A minibinder for the hydrogenase maturation protease of Acidiferrobacter

The target is a hydrogenase maturation protease from Acidiferrobacter; the chain used here may be one domain of it.

Target sequence: MESDAAEVDARSRPAEGRVVVLGLGNILQKDDGVGIHALRWLGADQGLAQTAHFVDGGTASFTLLETIESTESLIVLDAVVFDGRAGDVRVFEGADMDRLLSRRQAGSVHEVSLSEVLDMARLCDGLPVRRALIGVRPGEVSWGDTLSAPAHAALPRVGAEVRRLLRGWCNGSV

Starting binder, the first baseline: MPTFEEVIQEAVEKAAILRKRPGFQVTPEAFNILLQYLGRKAGYEEVPISREERERYVREVYAQ

Co-folded model of the target and the binder:
Amino acid sequence: MESDAAEVDARSRPAEGRVVVLGLGNILQKDDGVGIHALRWLGADQGLAQTAHFVDGGTASFTLLETIESTESLIVLDAVVFDGRAGDVRVFEGADMDRLLSRRQAGSVHEVSLSEVLDMARLCDGLPVRRALIGVRPGEVSWGDTLSAPAHAALPRVGAEVRRLLRGWCNGSV
Amino acid sequence: MPTFEEVIQEAVEKAAILRKRPGFQVTPEAFNILLQYLGRKAGYEEVPISREERERYVREVYAQ
Repeated sequence: MESDAAEVDARSRPAEGRVVVLGLGNILQKDDGVGIHALRWLGADQGLAQTAHFVDGGTASFTLLETIESTESLIVLDAVVFDGRAGDVRVFEGADMDRLLSRRQAGSVHEVSLSEVLDMARLCDGLPVRRALIGVRPGEVSWGDTLSAPAHAALPRVGAEVRRLLRGWCNGSV
Repeated sequence: MPTFEEVIQEAVEKAAILRKRPGFQVTPEAFNILLQYLGRKAGYEEVPISREERERYVREVYAQ
């Protein structure tokens, strides 16, 4: 019943639907896996597991379309090359994320462009209205299943940025 | 509720837009993902389509 669903929403403290935190990357290529390492590290935090849906997206592909379109609020964790030092963290929100991905499609460390998946989502009216990319600058991208020291040291900063976005998007109900 | 044919036609139309973006390649796999999403949006659990049909529709997308 529509009235029953609305009544439940009125009594619920969460103001919005589930936020999706999507980790991307290849964990066998050192810092290219930082998005997935960060996802796993955050998943151990019991408070975040109740307020967000954590999804391991592997290397980006069109199979992610359903996940991206399932939410109005999307946080992507990934390795991003930008000016700075290894382990630097930068957040790209909304149109800034879109612009970065459009201009840096060839600079992605992944073979399948996240930009292409997001373009499909937009065409299908499924692009999350609240979206952000938390990028960690990689230091070492080579065969290996561990992060470089700078990338590993970035994980608390990634967590802090996730919490900040959740607080801002959920009216402080994180 | 749209028919399967109508959902498929919508997928072809949207794919034809997507293929015009520089660097975007519509593969049978990408087409099927788009199709199944549109089908689910329309209320179906799955839009039945064979691998051969996916390939045919992709050729149609590029013929437009």

All structures and binding effects given here are computed, not measured; they are plausible, but they remain predictions.

The first variant carries A30P/K41V, two substitutions in the binder's helix 2. In the baseline, A30 rests against the target's F62, and the side chain of K41 hydrogen-bonds to the backbone of the target's C124. The A30P/K41V variant binds the target worse, probably, and the baseline stays as it is. The model places neither new side chain with confidence. Valine cannot form the hydrogen bond that K41 makes, which may be part of the loss, but the two substitutions are not separated.

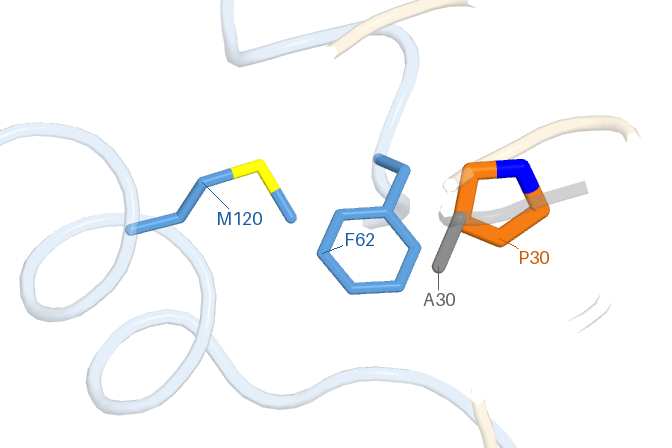
Close-up of A30P near the target's F62 and M120, with the old side chain in gray, the new one in orange and the target's residues in blue. In every panel, a dashed line is a polar contact in that particular model; only those that persist from model to model count as bonds in the text.

The next variant is L18I/L34P. L18, in the loop after helix 1, touches the target's M120 and L123; L34, in helix 2, also sits on M120. Given L18I/L34P, the model would expect binding that is greatly diminished, so neither substitution is kept. Neither new residue has a reliable predicted position. Proline fits poorly inside a helix, so L34P is a likely contributor, though the share of L18I is unknown.

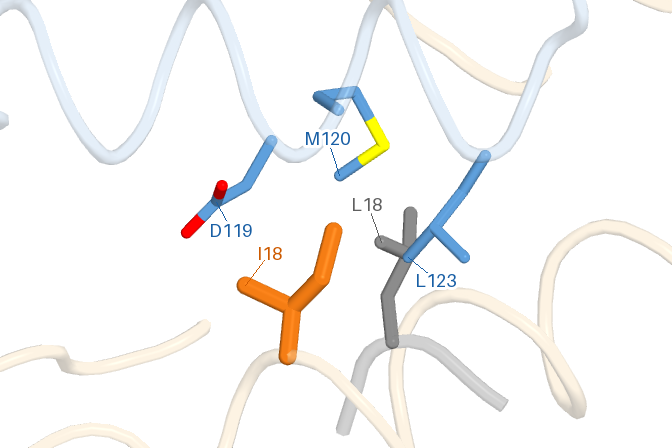
Close-up of L18I with the target's D119, M120 and L123.

The A15F/R21L variant changes one residue in helix 1 and one in the following loop. A15 has no lasting contact with the target, while R21 lies against the target's D119 and forms a salt bridge with it. By the model's reckoning, the A15F/R21L variant is a stronger binder than the running best, and both substitutions are carried forward. L21 still touches D119, without the salt bridge, and F15 makes no stable contact. The binder shifts: F24 gains D119 and M120, the backbone of Q25 hydrogen-bonds to the target's E116, and L34 loses M120. The new contacts of F24 may offset the lost charge pair, but the gain cannot be assigned to either substitution.

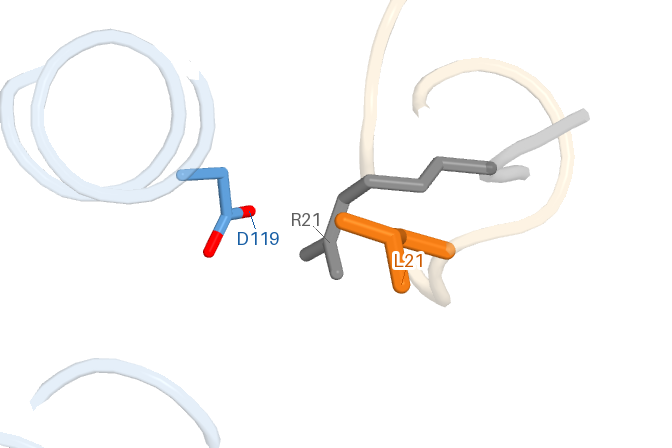
Close-up of R21L beside the target's D119.

R19P is a single substitution in the same binder loop, at a residue that has no steady contact with the target. The R19P variant binds the target far worse, probably, and the baseline keeps R19. The position of P19 is uncertain in the model. As R19 has no contact to lose, the contacts do not explain the drop.

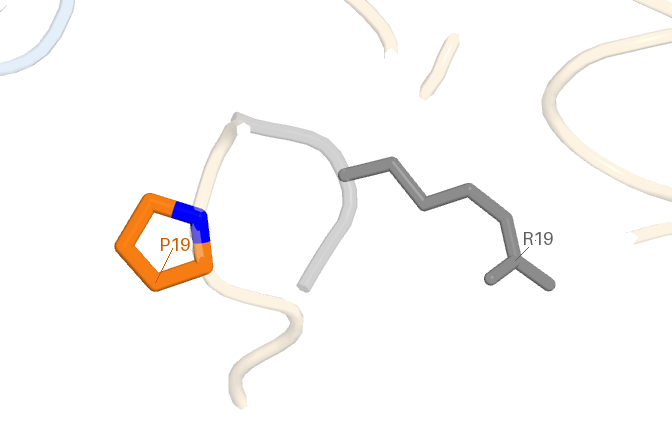
Close-up of R19P, with the variant laid onto the earlier design's pose and no target residue close enough to be drawn.

I33F enlarges a side chain in helix 2. I33 touches the target's S61, L65 and V112. Given I33F, the model would expect binding that is greatly diminished, and I33 stays. F33 moves to the target's F62 and T63 as the binder shifts. F24 and A30 gain F62 and L34 gains M120, while K14 loses C124 and F24 loses D119. The larger phenylalanine may be hard to fit where isoleucine sat.

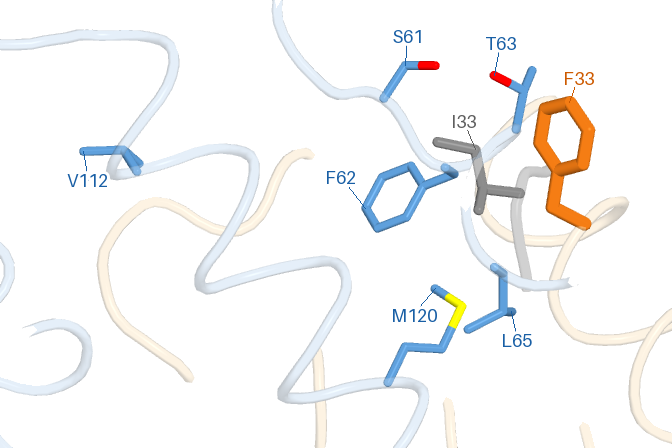
Close-up of I33F among the target's S61, F62, T63, L65, V112 and M120.

The I17M/L18K variant alters the end of helix 1 and the start of the loop. I17 touches the target's L123; L18 touches D119, M120 and L123. By the model's reckoning, the I17M/L18K variant is a much weaker binder than the running best, and the baseline is unchanged. M17 and K18 keep those contacts, and K18 adds a salt bridge with D119. K14 gains a hydrogen bond to the backbone of L123, and F15 reaches F62 and M120. However, L21 loses D119, and F24 loses both D119 and M120. The new charge pair apparently does not make up for the rest, though the pair of substitutions leaves the cause open.

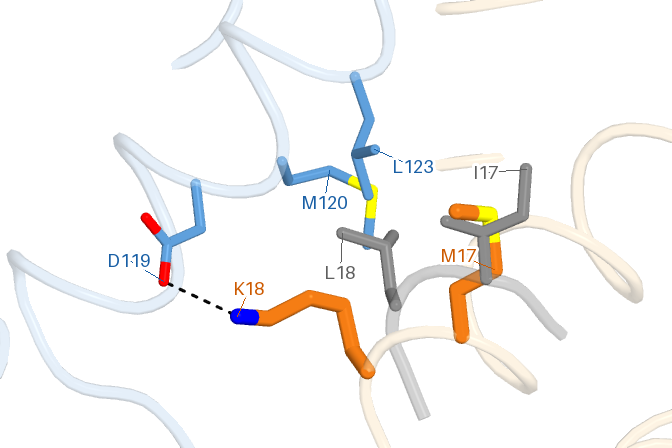
Close-up of I17M and L18K with the target's D119, M120 and L123.

Y37F removes only a hydroxyl group, in helix 2. Y37 touches the target's L65, E66, E69 and C124, and hydrogen-bonds to E69. The Y37F variant binds the target worse, probably, so Y37 remains in the baseline. F37 still covers L65, E69 and C124 but loses the hydrogen bond and the contact with E66. The missing hydroxyl is the likely reason.

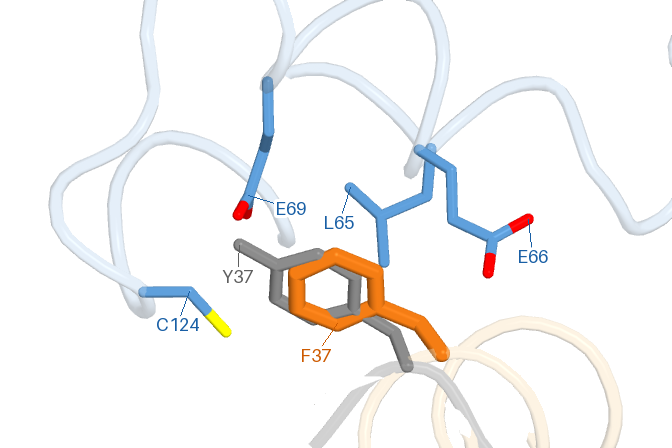
Close-up of Y37F with the target's L65, E66, E69 and C124.

The V7L/E29I variant changes one residue in each helix. V7 has no stable contact with the target, and E29 only grazes the target's V112. Given V7L/E29I, the model would expect binding that is essentially unaltered, and the baseline stays without either substitution. L7 remains out of contact, I29 settles against V112, and F15 gains M120. The added nonpolar contacts bring no clear predicted benefit.

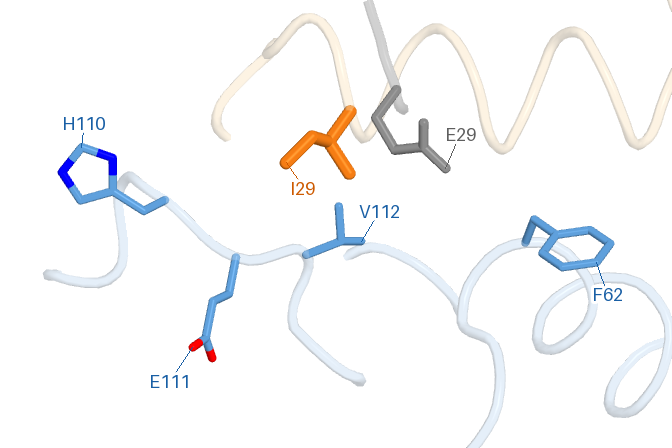
Close-up of E29I near the target's F62, H110, E111 and V112.

L18Y tests a larger, aromatic side chain at the loop position that touches the target's D119, M120 and L123. By the model's reckoning, the L18Y variant is a much weaker binder than the running best, and L18 is retained. The model finds no dependable placement for Y18. Tyrosine may simply be too bulky for the space leucine fills.

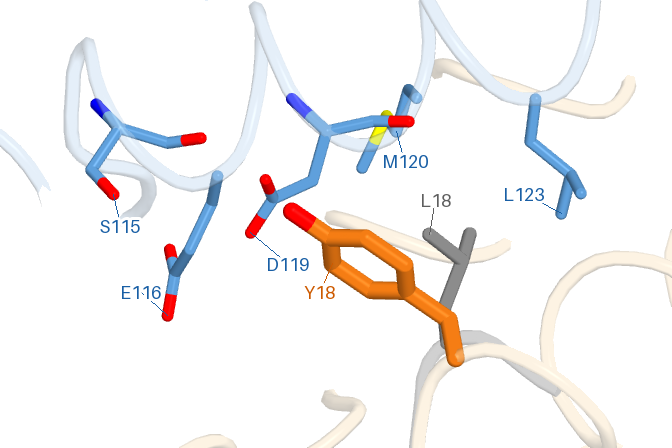
Close-up of L18Y, with the variant laid onto the earlier design's pose and the target's S115, E116, D119, M120 and L123 shown.

A30D puts a negative charge in helix 2, where A30 touches the target's V112. The A30D variant binds the target far better, probably, and D30 joins the baseline. D30 now lies against the target's F62, and the whole binder shifts. K14 gains M120 and a side-chain hydrogen bond to the backbone of L123, and F15 gains F62. In exchange, L18 loses L123, and F24 loses D119 and M120. D30 forms no salt bridge with the target, so the benefit may come through the new pose rather than through its charge.

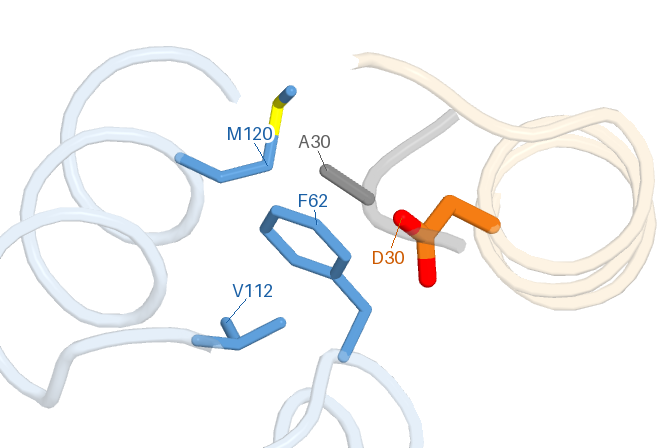
Close-up of A30D with the target's F62, V112 and M120.

K14F replaces a charged side chain in helix 1 with an aromatic one. K14 touches the target's M120, L123 and C124, and hydrogen-bonds to the backbone of L123. Given K14F, the model would expect binding that is greatly diminished, and K14 stays. F14 is not placed with confidence. Phenylalanine cannot replace the lysine's hydrogen bond, which probably contributes to the loss.

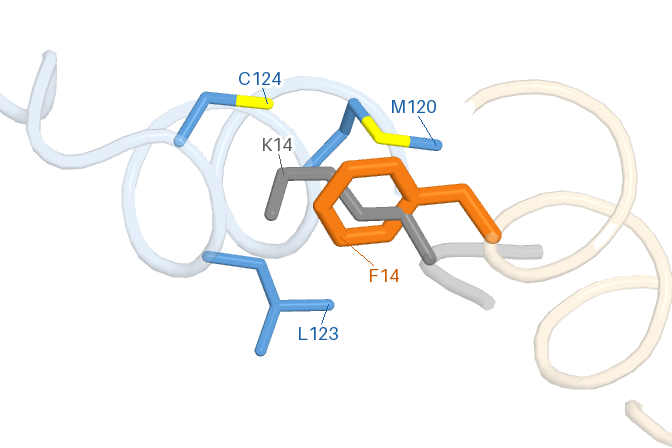
Close-up of K14F with the target's M120, L123 and C124.

The L21F/L34A variant enlarges a loop residue and trims one in helix 2. L21 has no steady contact with the target in this baseline; L34 sits on the target's M120. By the model's reckoning, the L21F/L34A variant is a weaker binder than the running best, and both leucines are kept. F21 finds no stable contact either, and A34 only brushes L65. L18 exchanges F62 for L123. Alanine is probably too small to keep the hold on M120, though L21F may also play a part.

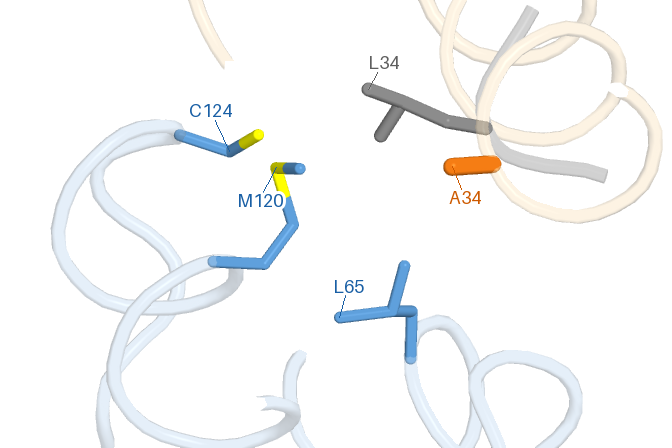
Close-up of L34A with the target's L65, M120 and C124.

The F24R/L34M variant joins a loop substitution with one in helix 2. F24 touches the target's F62 and E116, and L34 touches M120. The F24R/L34M variant binds the target far worse, probably, and the baseline does not change. R24 reaches A106, E111 and V112, its side chain hydrogen-bonds to the backbone of E111, and its own backbone hydrogen-bonds to E116. M34 covers F62 and M120, but F15 loses both. The new polar contacts may not repay the lost nonpolar ones, and the two substitutions remain unseparated.

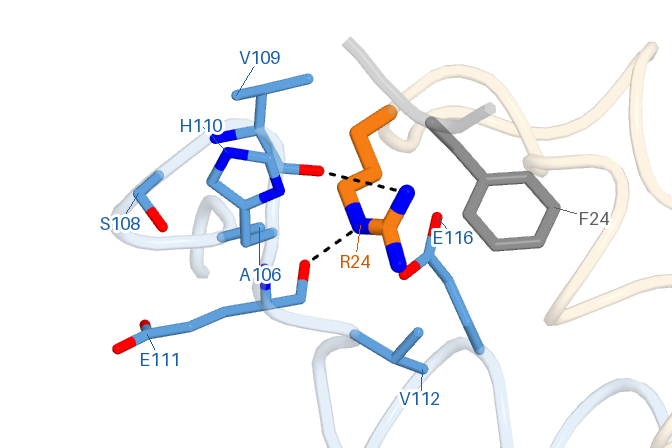
Close-up of F24R with the target's A106, S108, V109, H110, E111, V112 and E116.

F24K/K41L again changes F24, which touches the target's F62 and E116, together with K41 in helix 2. K41 forms a salt bridge with the target's E69 and a side-chain hydrogen bond to the backbone of C124. Given F24K/K41L, the model would expect binding that is greatly diminished, so both original residues stay. K24 touches only V112, and L41 hardly reaches E69. Leucine cannot make either polar interaction of K41, a likely cost, but the loss of F24 is mixed in with it.

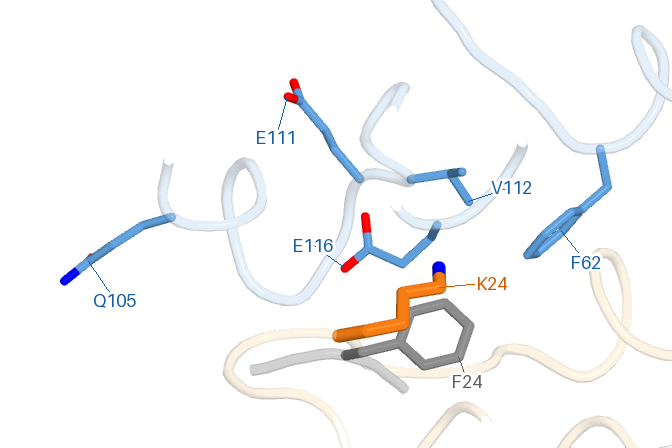
Close-up of F24K with the target's F62, Q105, E111, V112 and E116.

The Q9E/R19P variant changes a helix 1 residue and a loop residue, neither in steady contact with the target. By the model's reckoning, the Q9E/R19P variant is a stronger binder than the running best, and both substitutions are carried forward. E9 stays out of contact, while P19 comes just within reach of the target's E116 and D119. L18 gains E116 and L123, and the backbone of L21 hydrogen-bonds to E116, but K14 loses its hydrogen bond to the backbone of L123. R19P alone looked far worse before A30D was in place. The contacts do not show whether Q9E, D30 or something else accounts for the difference.

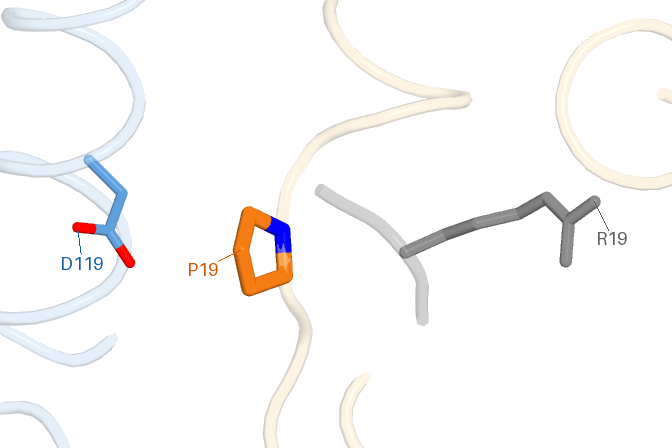
Close-up of R19P beside the target's D119, with the old binder laid onto the new pose.

L21K places a positive charge in the loop. L21 touches the target's E116, and its backbone hydrogen-bonds to the same residue. The L21K variant binds the target about equally, probably, and L21 stays. K21 keeps the backbone hydrogen bond, touches R104, and adds side-chain hydrogen bonds to the backbones of L101 and R104. These may only offset the unfavorable closeness of two positive charges.

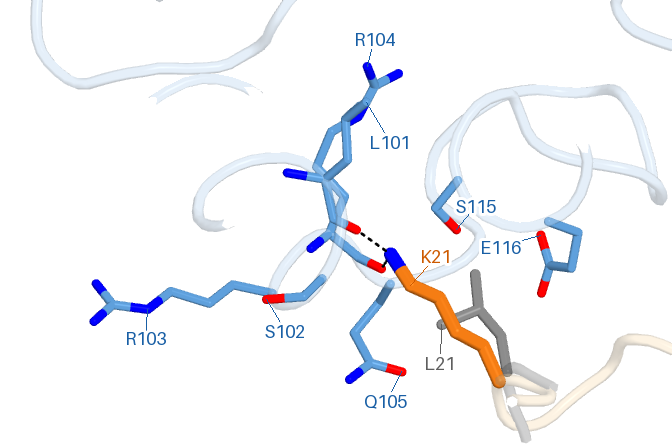
Close-up of L21K with the target's L101, S102, R103, R104, Q105, S115 and E116.

Y37L removes both the ring and the hydroxyl of the helix 2 tyrosine, which touches the target's L65, E66, E69 and C124 and hydrogen-bonds to E69. Given Y37L, the model would expect binding that is diminished, and Y37 stays. L37 holds only L65. K14 regains its hydrogen bond to the backbone of L123 and L21 gains V112, while F24 loses V112. Leucine lacks tyrosine's polar group and reach, which probably outweighs those gains.

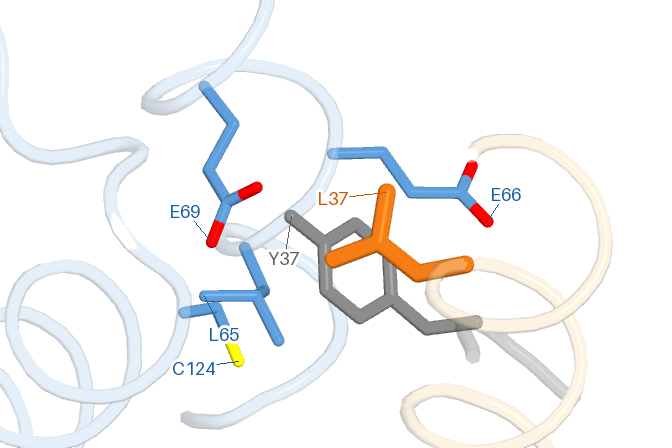
Close-up of Y37L with the target's L65, E66, E69 and C124.

The best design overall is therefore the Q9E/R19P variant, which carries Q9E, A15F, R19P, R21L and A30D relative to the start. Its predicted binding is far better than that of the starting design, and the model is confident of its interface.

Final binder: MPTFEEVIEEAVEKFAILPKLPGFQVTPEDFNILLQYLGRKAGYEEVPISREERERYVREVYAQ

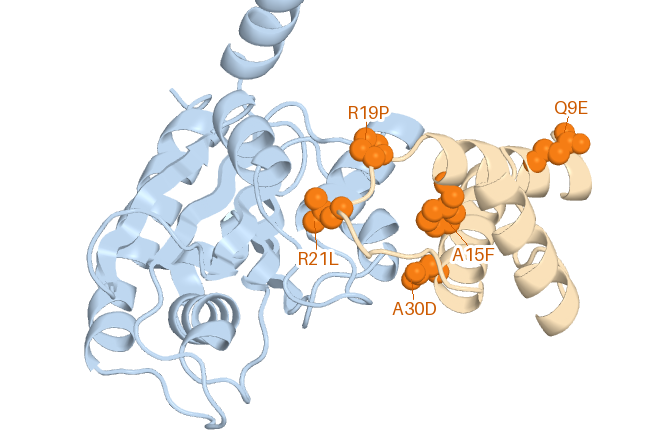
The whole final complex, with the target in pale blue, the binder in pale orange and the side chains that differ from the start as orange spheres.

The predictions favor a binder that covers the target's nonpolar F62, M120 and L123 while pairing with the acidic residues around them. L18 is best left as leucine: tyrosine alone is far worse, and isoleucine and lysine fail in company with other substitutions. I33 favors isoleucine over phenylalanine. F24 and L34 seem to need their nonpolar bulk, though every substitution there came with another. Y37 should keep both its ring and its hydroxyl, the latter for E69. K14 should stay a lysine, and K41 probably should too, since it pairs with E69, although its replacements were never tested alone. R40 forms a salt bridge with the target's E66 and is untested, so keeping it is the cautious choice. At position 30, aspartate is strongly favored over alanine. Position 21 tolerates leucine or lysine about equally. Proline deserves caution: it accompanies losses in helix 2, and at position 19 its effect depends on the rest of the design.